Fitting a minibinder to a GP-PDE domain

How can a small protein cover a surface that mixes oily side chains with both kinds of charge? Burying the oily parts is favorable, but any charged group buried along with them gives up its water and needs a new partner. That is the problem at this site on a GP-PDE domain-containing protein from Bacillota, where helices, strands and loops all contribute to the surface.

The target sequence, which may be one domain of the full protein, is: MDTKITLTAHRGYRQKFPENTMISFREALKLDIDSIETDVRMTNDHQIVVIHDQTLQRTTDKEGHVCDRSLAEVREADAGIKFGEQFKGEKVPMLTELLELLKDRKDVKLLLELKDYPEEYGNFAYASCEESLRLCKEYGVWGKDRLTIITFSTALCAWIRRKHAGEDITIHGFYPKVKMKGSDLDDPYKYIDEVCIFSTDSGVYPDGRPSWRTVGSSFEDDKLIYDTFKMMGIKPCVYYSWNTDEKLYERCAKLGAIGFTCDDAYTCGKILDKLGLRKLKNKD

The starting binder has 67 residues, forming two helices and a short tail: MTKLQKARKKKVDFDVKLLNESWAKYGKTGDFEEFKEKVLAVWKKVSKKLDKRIEILEKETGVKDDH

Folding the sequences together gives this model.
Amino acid sequence: MDTKITLTAHRGYRQKFPENTMISFREALKLDIDSIETDVRMTNDHQIVVIHDQTLQRTTDKEGHVCDRSLAEVREADAGIKFGEQFKGEKVPMLTELLELLKDRKDVKLLLELKDYPEEYGNFAYASCEESLRLCKEYGVWGKDRLTIITFSTALCAWIRRKHAGEDITIHGFYPKVKMKGSDLDDPYKYIDEVCIFSTDSGVYPDGRPSWRTVGSSFEDDKLIYDTFKMMGIKPCVYYSWNTDEKLYERCAKLGAIGFTCDDAYTCGKILDKLGLRKLKNKD
Amino acid sequence: MTKLQKARKKKVDFDVKLLNESWAKYGKTGDFEEFKEKVLAVWKKVSKKLDKRIEILEKETGVKDDH
Repeated sequence: MDTKITLTAHRGYRQKFPENTMISFREALKLDIDSIETDVRMTNDHQIVVIHDQTLQRTTDKEGHVCDRSLAEVREADAGIKFGEQFKGEKVPMLTELLELLKDRKDVKLLLELKDYPEEYGNFAYASCEESLRLCKEYGVWGKDRLTIITFSTALCAWIRRKHAGEDITIHGFYPKVKMKGSDLDDPYKYIDEVCIFSTDSGVYPDGRPSWRTVGSSFEDDKLIYDTFKMMGIKPCVYYSWNTDEKLYERCAKLGAIGFTCDDAYTCGKILDKLGLRKLKNKD
Repeated sequence: MTKLQKARKKKVDFDVKLLNESWAKYGKTGDFEEFKEKVLAVWKKVSKKLDKRIEILEKETGVKDDH
């Protein structure tokens, strides 16, 4: 009854629209969602673009690394055509385009994943982080009610806590700990406020790739992990990319997950509504 | 289960065992700040062998985090 779960659209309405495009975000905003999740990387001329992979080829008609391209070169890519002919002409967004869309939607939070890691890119990644944060602040998409930073980088977590000490920044990391880059050198869990826990998903993705999230653990074992994070003041969240199994959603809600990130926000939203787990509007 | 799935389960089982021991040892005192410190220390004790096994299997299978 008192468990309320926020609903996050993963890279927009990824199930029906090309991921991380402006149409994906606009269509997600037509759904009753709490948050938009997205990924950013920096170009060689220090512009922040919206894209998940290091390279252009999975989601666009171009190849090569984002960090080796200028903004102008990245903007030449078609980010819709591989998803469907009707989406031909969709561009890799600038972060500023997404922020402009969200600035007046004060009811929608941005979950921003920083994909440039100091463990791989050194100071380039710190510059990427700082420019991304500067833009979010400039557009008023800032503070615990409007912005969460997601990263796999322990070094970025530490950097943000040191460089932006006293600022209202929510950081979202990952369990198991080994998935956090640099966790052999520093403890990421002393810096984060939220943790994505993947413990009860299927053993494979729909394309047959093994999922690291399926471990076959009992409810009691999962609950111990969740309760330990909650005791530490770290809020558990889950990510259900392709999975729309109602029993799994109910199980993770019973474990105490407070947020779901999914590719099919329409279907996930209907499941959460059916289960009575959606975030209540106007709850004061 | 695939080899990767089995390795990941072993990691979770390892974590569960350590957390149960931590709760038994530190959770009874009611000093939650000390408990938080000790639990974090337990998680810093990363099993290098298990982590290395997972890393190798991820490279062999091409598995990437899709987040």

All structures and effects here are computed, with outcomes drawn from how a model rates the predicted interface, and none is measured. Each variant is built on the running best and compared with it. Substitutions are always in the binder, and the residues they contact belong to the target.

What happens when V12A, D15Q and E58K are combined? In the first helix, V12 rests on target V215 and D15 hydrogen bonds to Y175, while E58 in the second helix forms a salt bridge with K179. The combination is predicted to be deleterious, and the model cannot place the binder reliably. Putting a lysine opposite K179 may turn attraction into repulsion, though the other substitutions could also contribute.

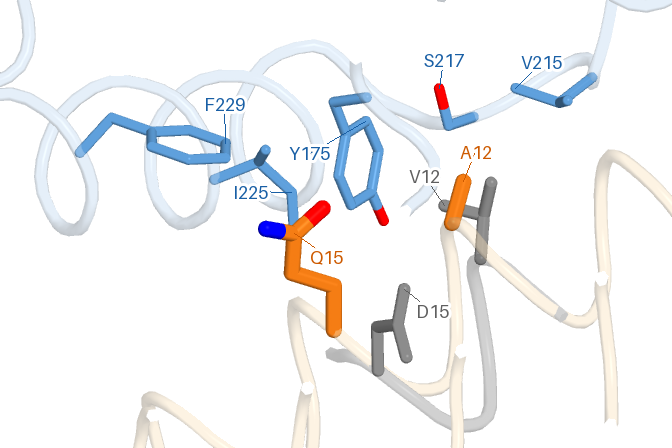
D15Q and V12A laid onto the starting pose near target Y175 and V215, with old side chains in gray, new ones in orange and target residues in blue. Each close-up shows one of several predicted models, with close polar atoms joined by dashes; the description keeps to bonds found in a majority of the models.

How does the binder respond to valines at three helical positions, L4V, N20V and F35V? L4 has no lasting target contact, N20 grazes L224, and F35 lies against M231. The result is a predicted loss, with no dependable pose. Valine is less comfortable in a helix than leucine and has a shorter reach than phenylalanine, and either could matter.

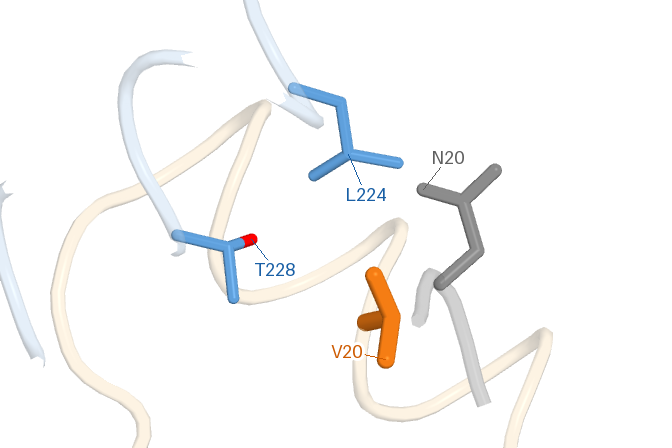
N20V laid onto the starting pose beside target L224 and T228.

What about F32N, F35L, E58R and D65E? Both phenylalanines sit against target M231. E58 and the tail residue D65 each pair with K179, and D65 also touches F152. This variant is predicted to be deleterious, and its placement is uncertain. Plausibly, it strips too much oily cover from the methionine while again bringing a positive charge up to K179.

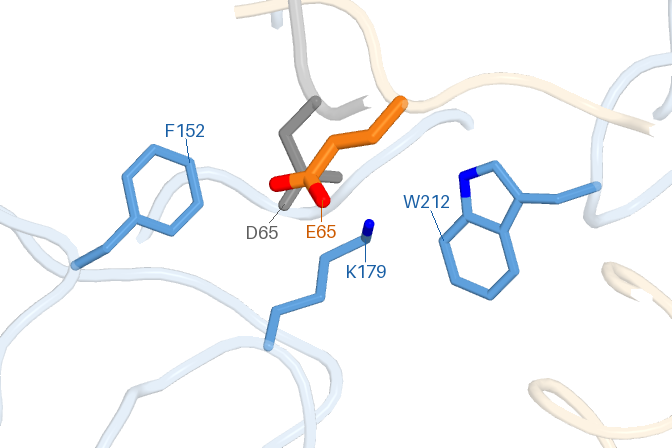
D65E with target F152, K179 and W212.

Where do L4H, E58R and D66L lead? L4 stays off the target and E58 pairs with K179. In the tail, D66 forms salt bridges with target R11 and R14 and hydrogen bonds to Y239. The model predicts a loss and settles on no trustworthy pose. Removing two acids from beside basic target residues is a reasonable suspect, but their effects cannot be separated.

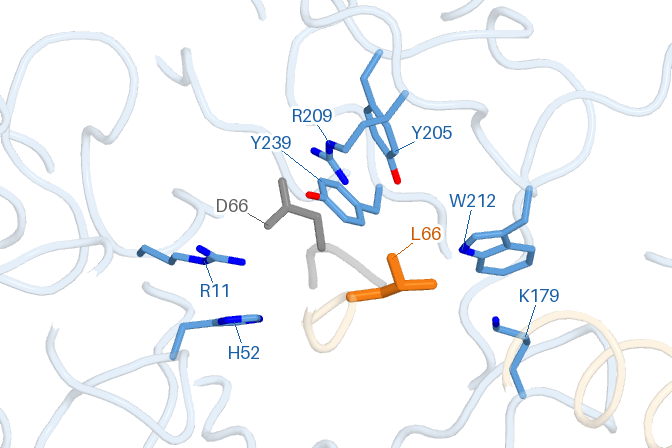
D66L laid onto the starting pose among target R11, H52 and Y239.

How do L19E and V39Y fare? Both original residues face one target helix, L19 touching L224 and T228, and V39 touching T228. The pair is predicted to be deleterious, again without a reliable complex. Glutamate would put a charge on a largely nonpolar patch, and tyrosine may be too large for the space valine fills. The starting design remains the running best.

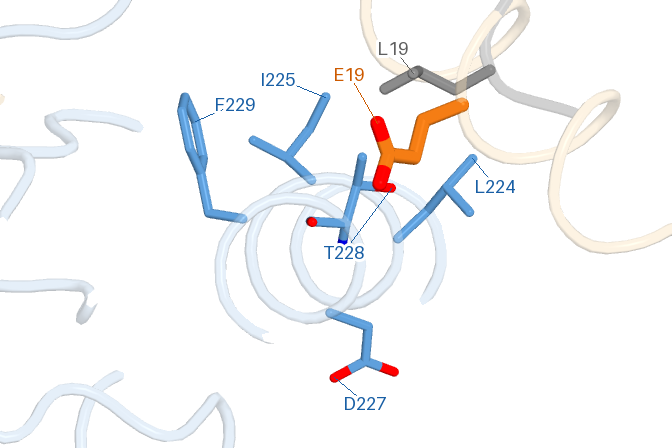
L19E laid onto the starting pose near target L224, D227 and T228.

What do K11Y and V12H do to the first helix? Binder K11 has no consistent partner, and V12 touches the target loop at V215. The predicted gain is large, and this variant becomes the running best. Y11 lies against P176, V178 and W212 and hydrogen bonds to the backbone of V178, while H12 touches S217 and hydrogen bonds to D221. Elsewhere, binder D51 gains a salt bridge with K177, and D66 loses its bridge with target R11. Both new rings can offer packing and a hydrogen bond at once, which probably suits this mixed surface, although the credit belongs to the pair.

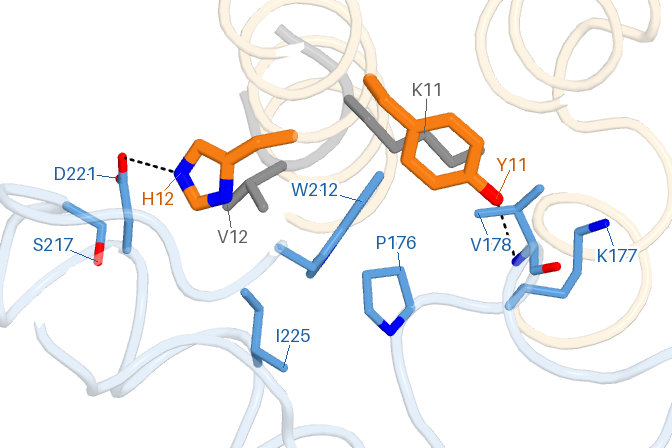
K11Y and V12H with target P176, V178, W212, S217 and D221.

What follows from adding R8F and K52D? R8 leans on target W212 and hydrogen bonds to the backbone of S211, but sits near the like charge of K179. Binder K52 has no stable contact. Together they bring a predicted loss. F8 packs against P176, K179 and W212, and D52 still has no partner. Meanwhile Y11 loses W212, H12 loses its bond to D221, and the D51 salt bridge disappears. A new acid next to D51 might disturb the local charge balance, but the contacts do not identify the cause.

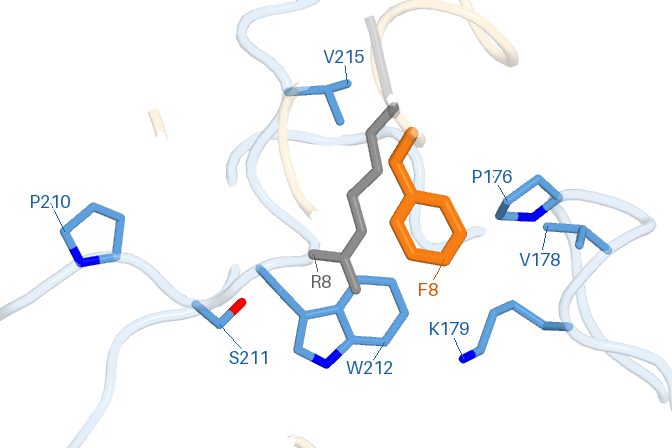
R8F with target P176, K179, S211 and W212.

How do L19H, N20Q, F32L and I54K change things? In the running best, L19 touches target L224, I225 and T228, N20 touches L224, F32 meets M231, and I54 meets W212. The set is predicted to be strongly deleterious, leaving no credible pose. Polar side chains replace oily ones at both 19 and 54, which likely erodes packing in separate parts of the interface.

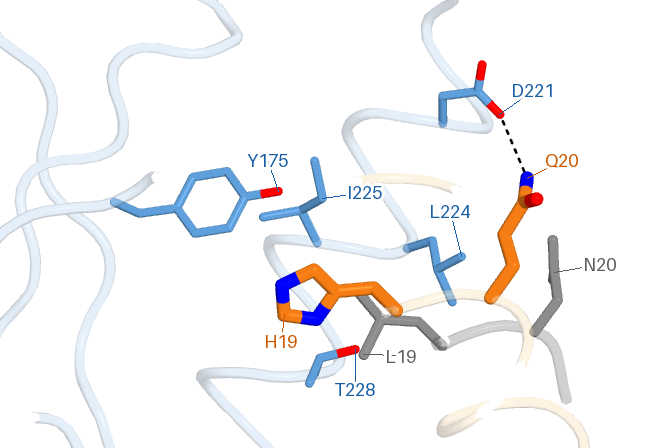
L19H and N20Q beside target L224, I225 and T228.

What is the effect of R8T with W43R? R8 contacts target S211 and W212. W43, in the second helix, nestles among Y175, K177, Y189 and F229, and its backbone hydrogen bonds to K177. A large loss is predicted. T8 touches W212 and T214, but R43 only brushes Y175 and Y189, and Y11 loses its hold on V178 and W212. Arginine seems a poor substitute for a broad ring in this aromatic hollow, though R8T may share the blame.

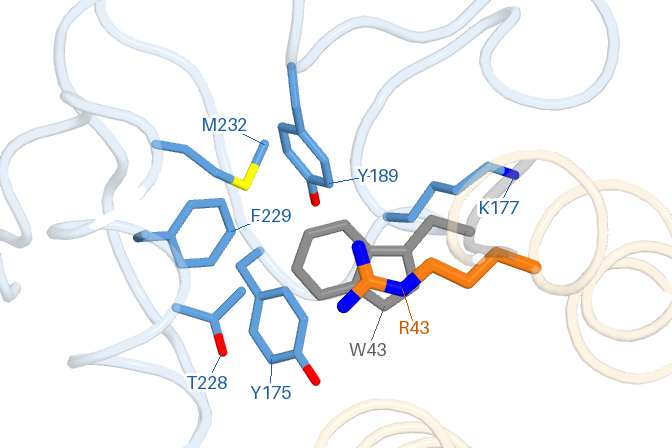
W43R among target Y175, K177, Y189 and F229.

What comes of Y11S, F32Y, F35Y and H67Q? Y11 contacts target P176, V178 and W212, and both phenylalanines touch M231. The terminal H67 reaches in among E37, F152, F174 and Y239 and hydrogen bonds to E113. These substitutions are predicted to be highly deleterious. Y32 keeps M231, but S11 and Y35 have no lasting contacts. Q67 makes backbone hydrogen bonds and still touches F174, yet loses E113 and the rest of that packing. Weakening several anchors at once probably explains the size of the drop.

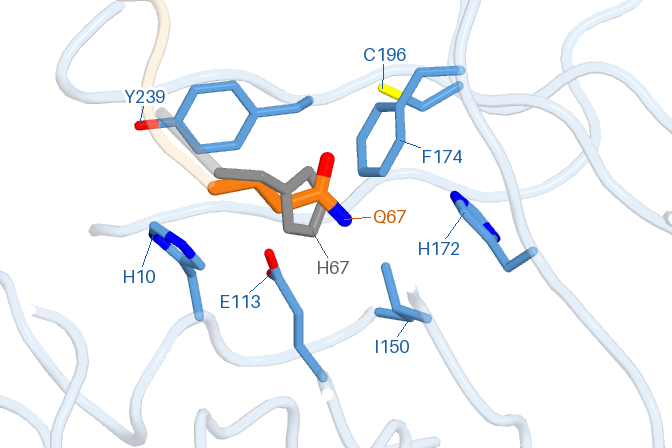
H67Q with target E113, I150, F174 and Y239.

What if R8F is combined with D15S and L40R? R8 still sits by target S211, W212 and K179, D15 hydrogen bonds to Y175, and L40 touches Y189 and M232. This combination is predicted to be beneficial, and all three substitutions are carried forward. F8 again covers P176, K179 and W212, while S15 only skims Y175 and I225. R40 forms a salt bridge with D187 and lies along K190 and M232, and H12 moves its hydrogen bond to D222. Arginine plausibly suits position 40 because its stem can pack while its tip reaches an acid. R8F has now appeared in both a loss and a gain with the same contacts, so its own contribution is unresolved.

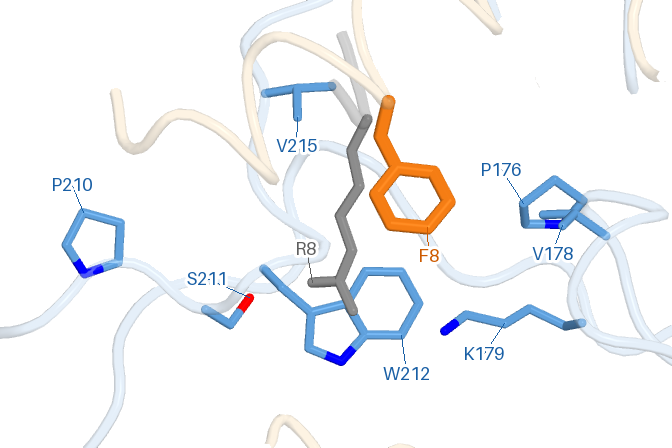
R8F beside target P176, V178, K179 and W212.

How does this design take L4K, F8W, H12A and D51I? L4 and F8 both touch target W212, with F8 also on P176 and K179. H12 contacts S217, D221 and I225 and hydrogen bonds to D222, and D51 touches V178. The prediction is a large loss, with no reliable placement. Alanine cannot supply the packing or hydrogen bond of H12, and tryptophan may crowd position 8, but neither is tested alone.

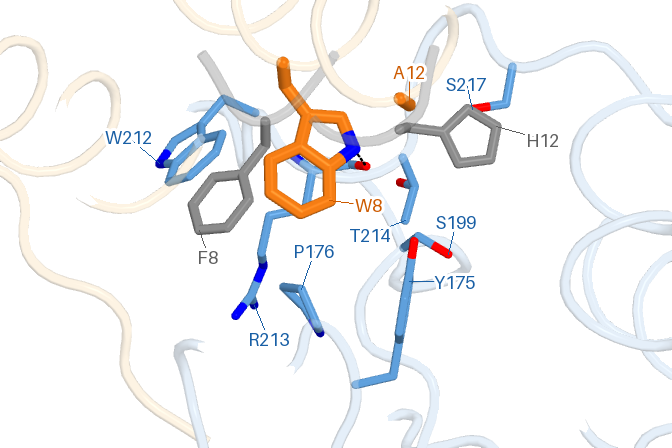
F8W and H12A near target Y175, P176, W212 and S217.

And W43Q with D65Y? W43 occupies its hollow among target Y175, K177, Y189, T228 and F229, while D65 pairs with K179 and touches W212. The model finds no convincing pose and predicts a severe loss. This is the second large drop involving a polar replacement for W43, which suggests that the ring matters, although the tail also changes here.

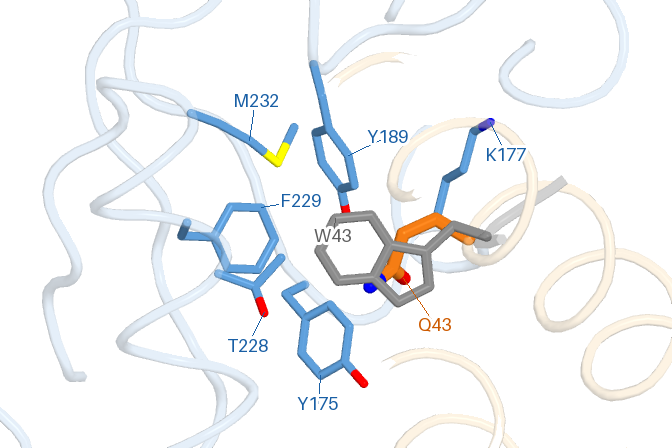
W43Q among target Y175, Y189, T228 and F229.

What do L19V, N20K, S22V and V63D bring? L19 touches target L224 and T228, N20 touches L224, S22 has no regular partner, and V63 in the tail rests on W212. They yield a predicted gain and form the new running best. V19 and K20 both contact L224, V22 stays off the target, and D63 lies against Y205. H12 gains packing with Y175, while D65 gives up its salt bridge with K179. Unlike the earlier glutamate and histidine, valine keeps position 19 nonpolar, which may be why it is tolerated. The contacts offer no clear reason for the gain itself.

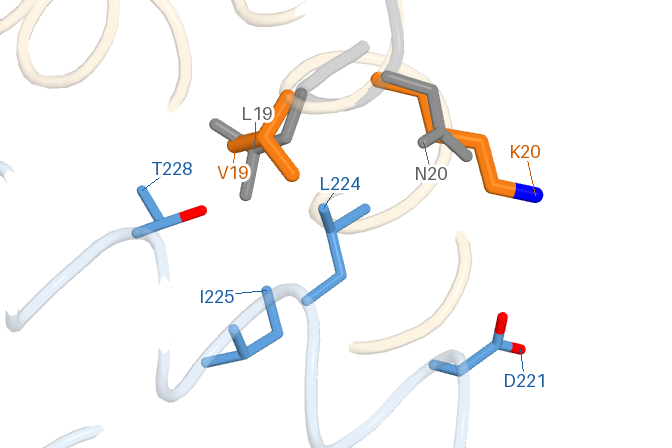
L19V and N20K beside target D221, L224, I225 and T228.

What happens with F8K and R40H? F8 covers target P176, K179 and W212, and R40 lies against D187 and K190. The pair is predicted to be deleterious, so neither is kept. K8 retains only W212, and nearby binder residues L4 and Q5 lose contacts with the same loop. H40 hydrogen bonds to D187 and touches Y189, K190 and M232, and K20 gains a salt bridge with D221. Since position 40 remains well engaged, the likelier cost is trading the ring at 8 for a positive charge near K179.

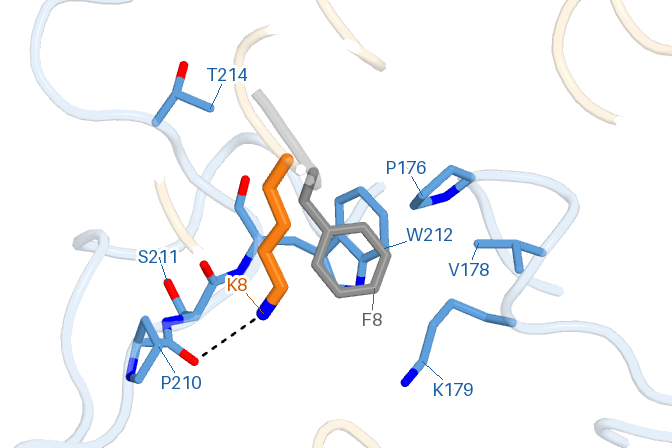
F8K with target P176, K179, S211 and W212.

The best design overall carries R8F, K11Y, V12H, D15S, L19V, N20K, S22V, L40R and V63D. It has a confidently modelled interface and a large predicted gain over the start.

Its sequence is: MTKLQKAFKKYHDFSVKLVKEVWAKYGKTGDFEEFKEKVRAVWKKVSKKLDKRIEILEKETGDKDDH

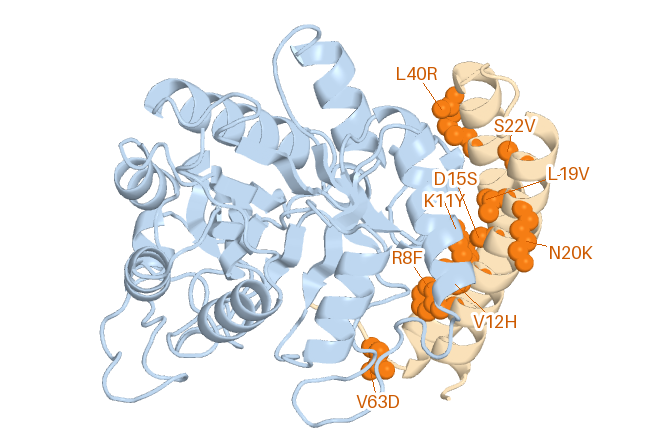
The final complex, with the target in pale blue, the binder in pale orange and side chains that differ from the start as orange spheres.

For this target, the predictions favor rings on the binder's first helix: tyrosine at 11 against target Y175, P176 and V178, and histidine at 12 bonding to Y175 and D222. Phenylalanine at 8 fits against P176, K179 and W212, though its benefit may depend on other substitutions. They also favor keeping W43 in its aromatic hollow and a nonpolar face, made of binder V19, W23, F32, F35 and V39, along the target helix from L224 to M232. Among the polar contacts, they favor arginine at 40 near target D187, an acid at 58 opposite K179, and a tail that keeps D66 by Y239 and H67 bonded to E113.

The changes to avoid are polar residues at 19 or 43, small residues at 11 or 12, and a positive charge at 58. Because every variant changes several positions, these preferences are inferences from groups of substitutions, and whether any of the designs really binds is unknown.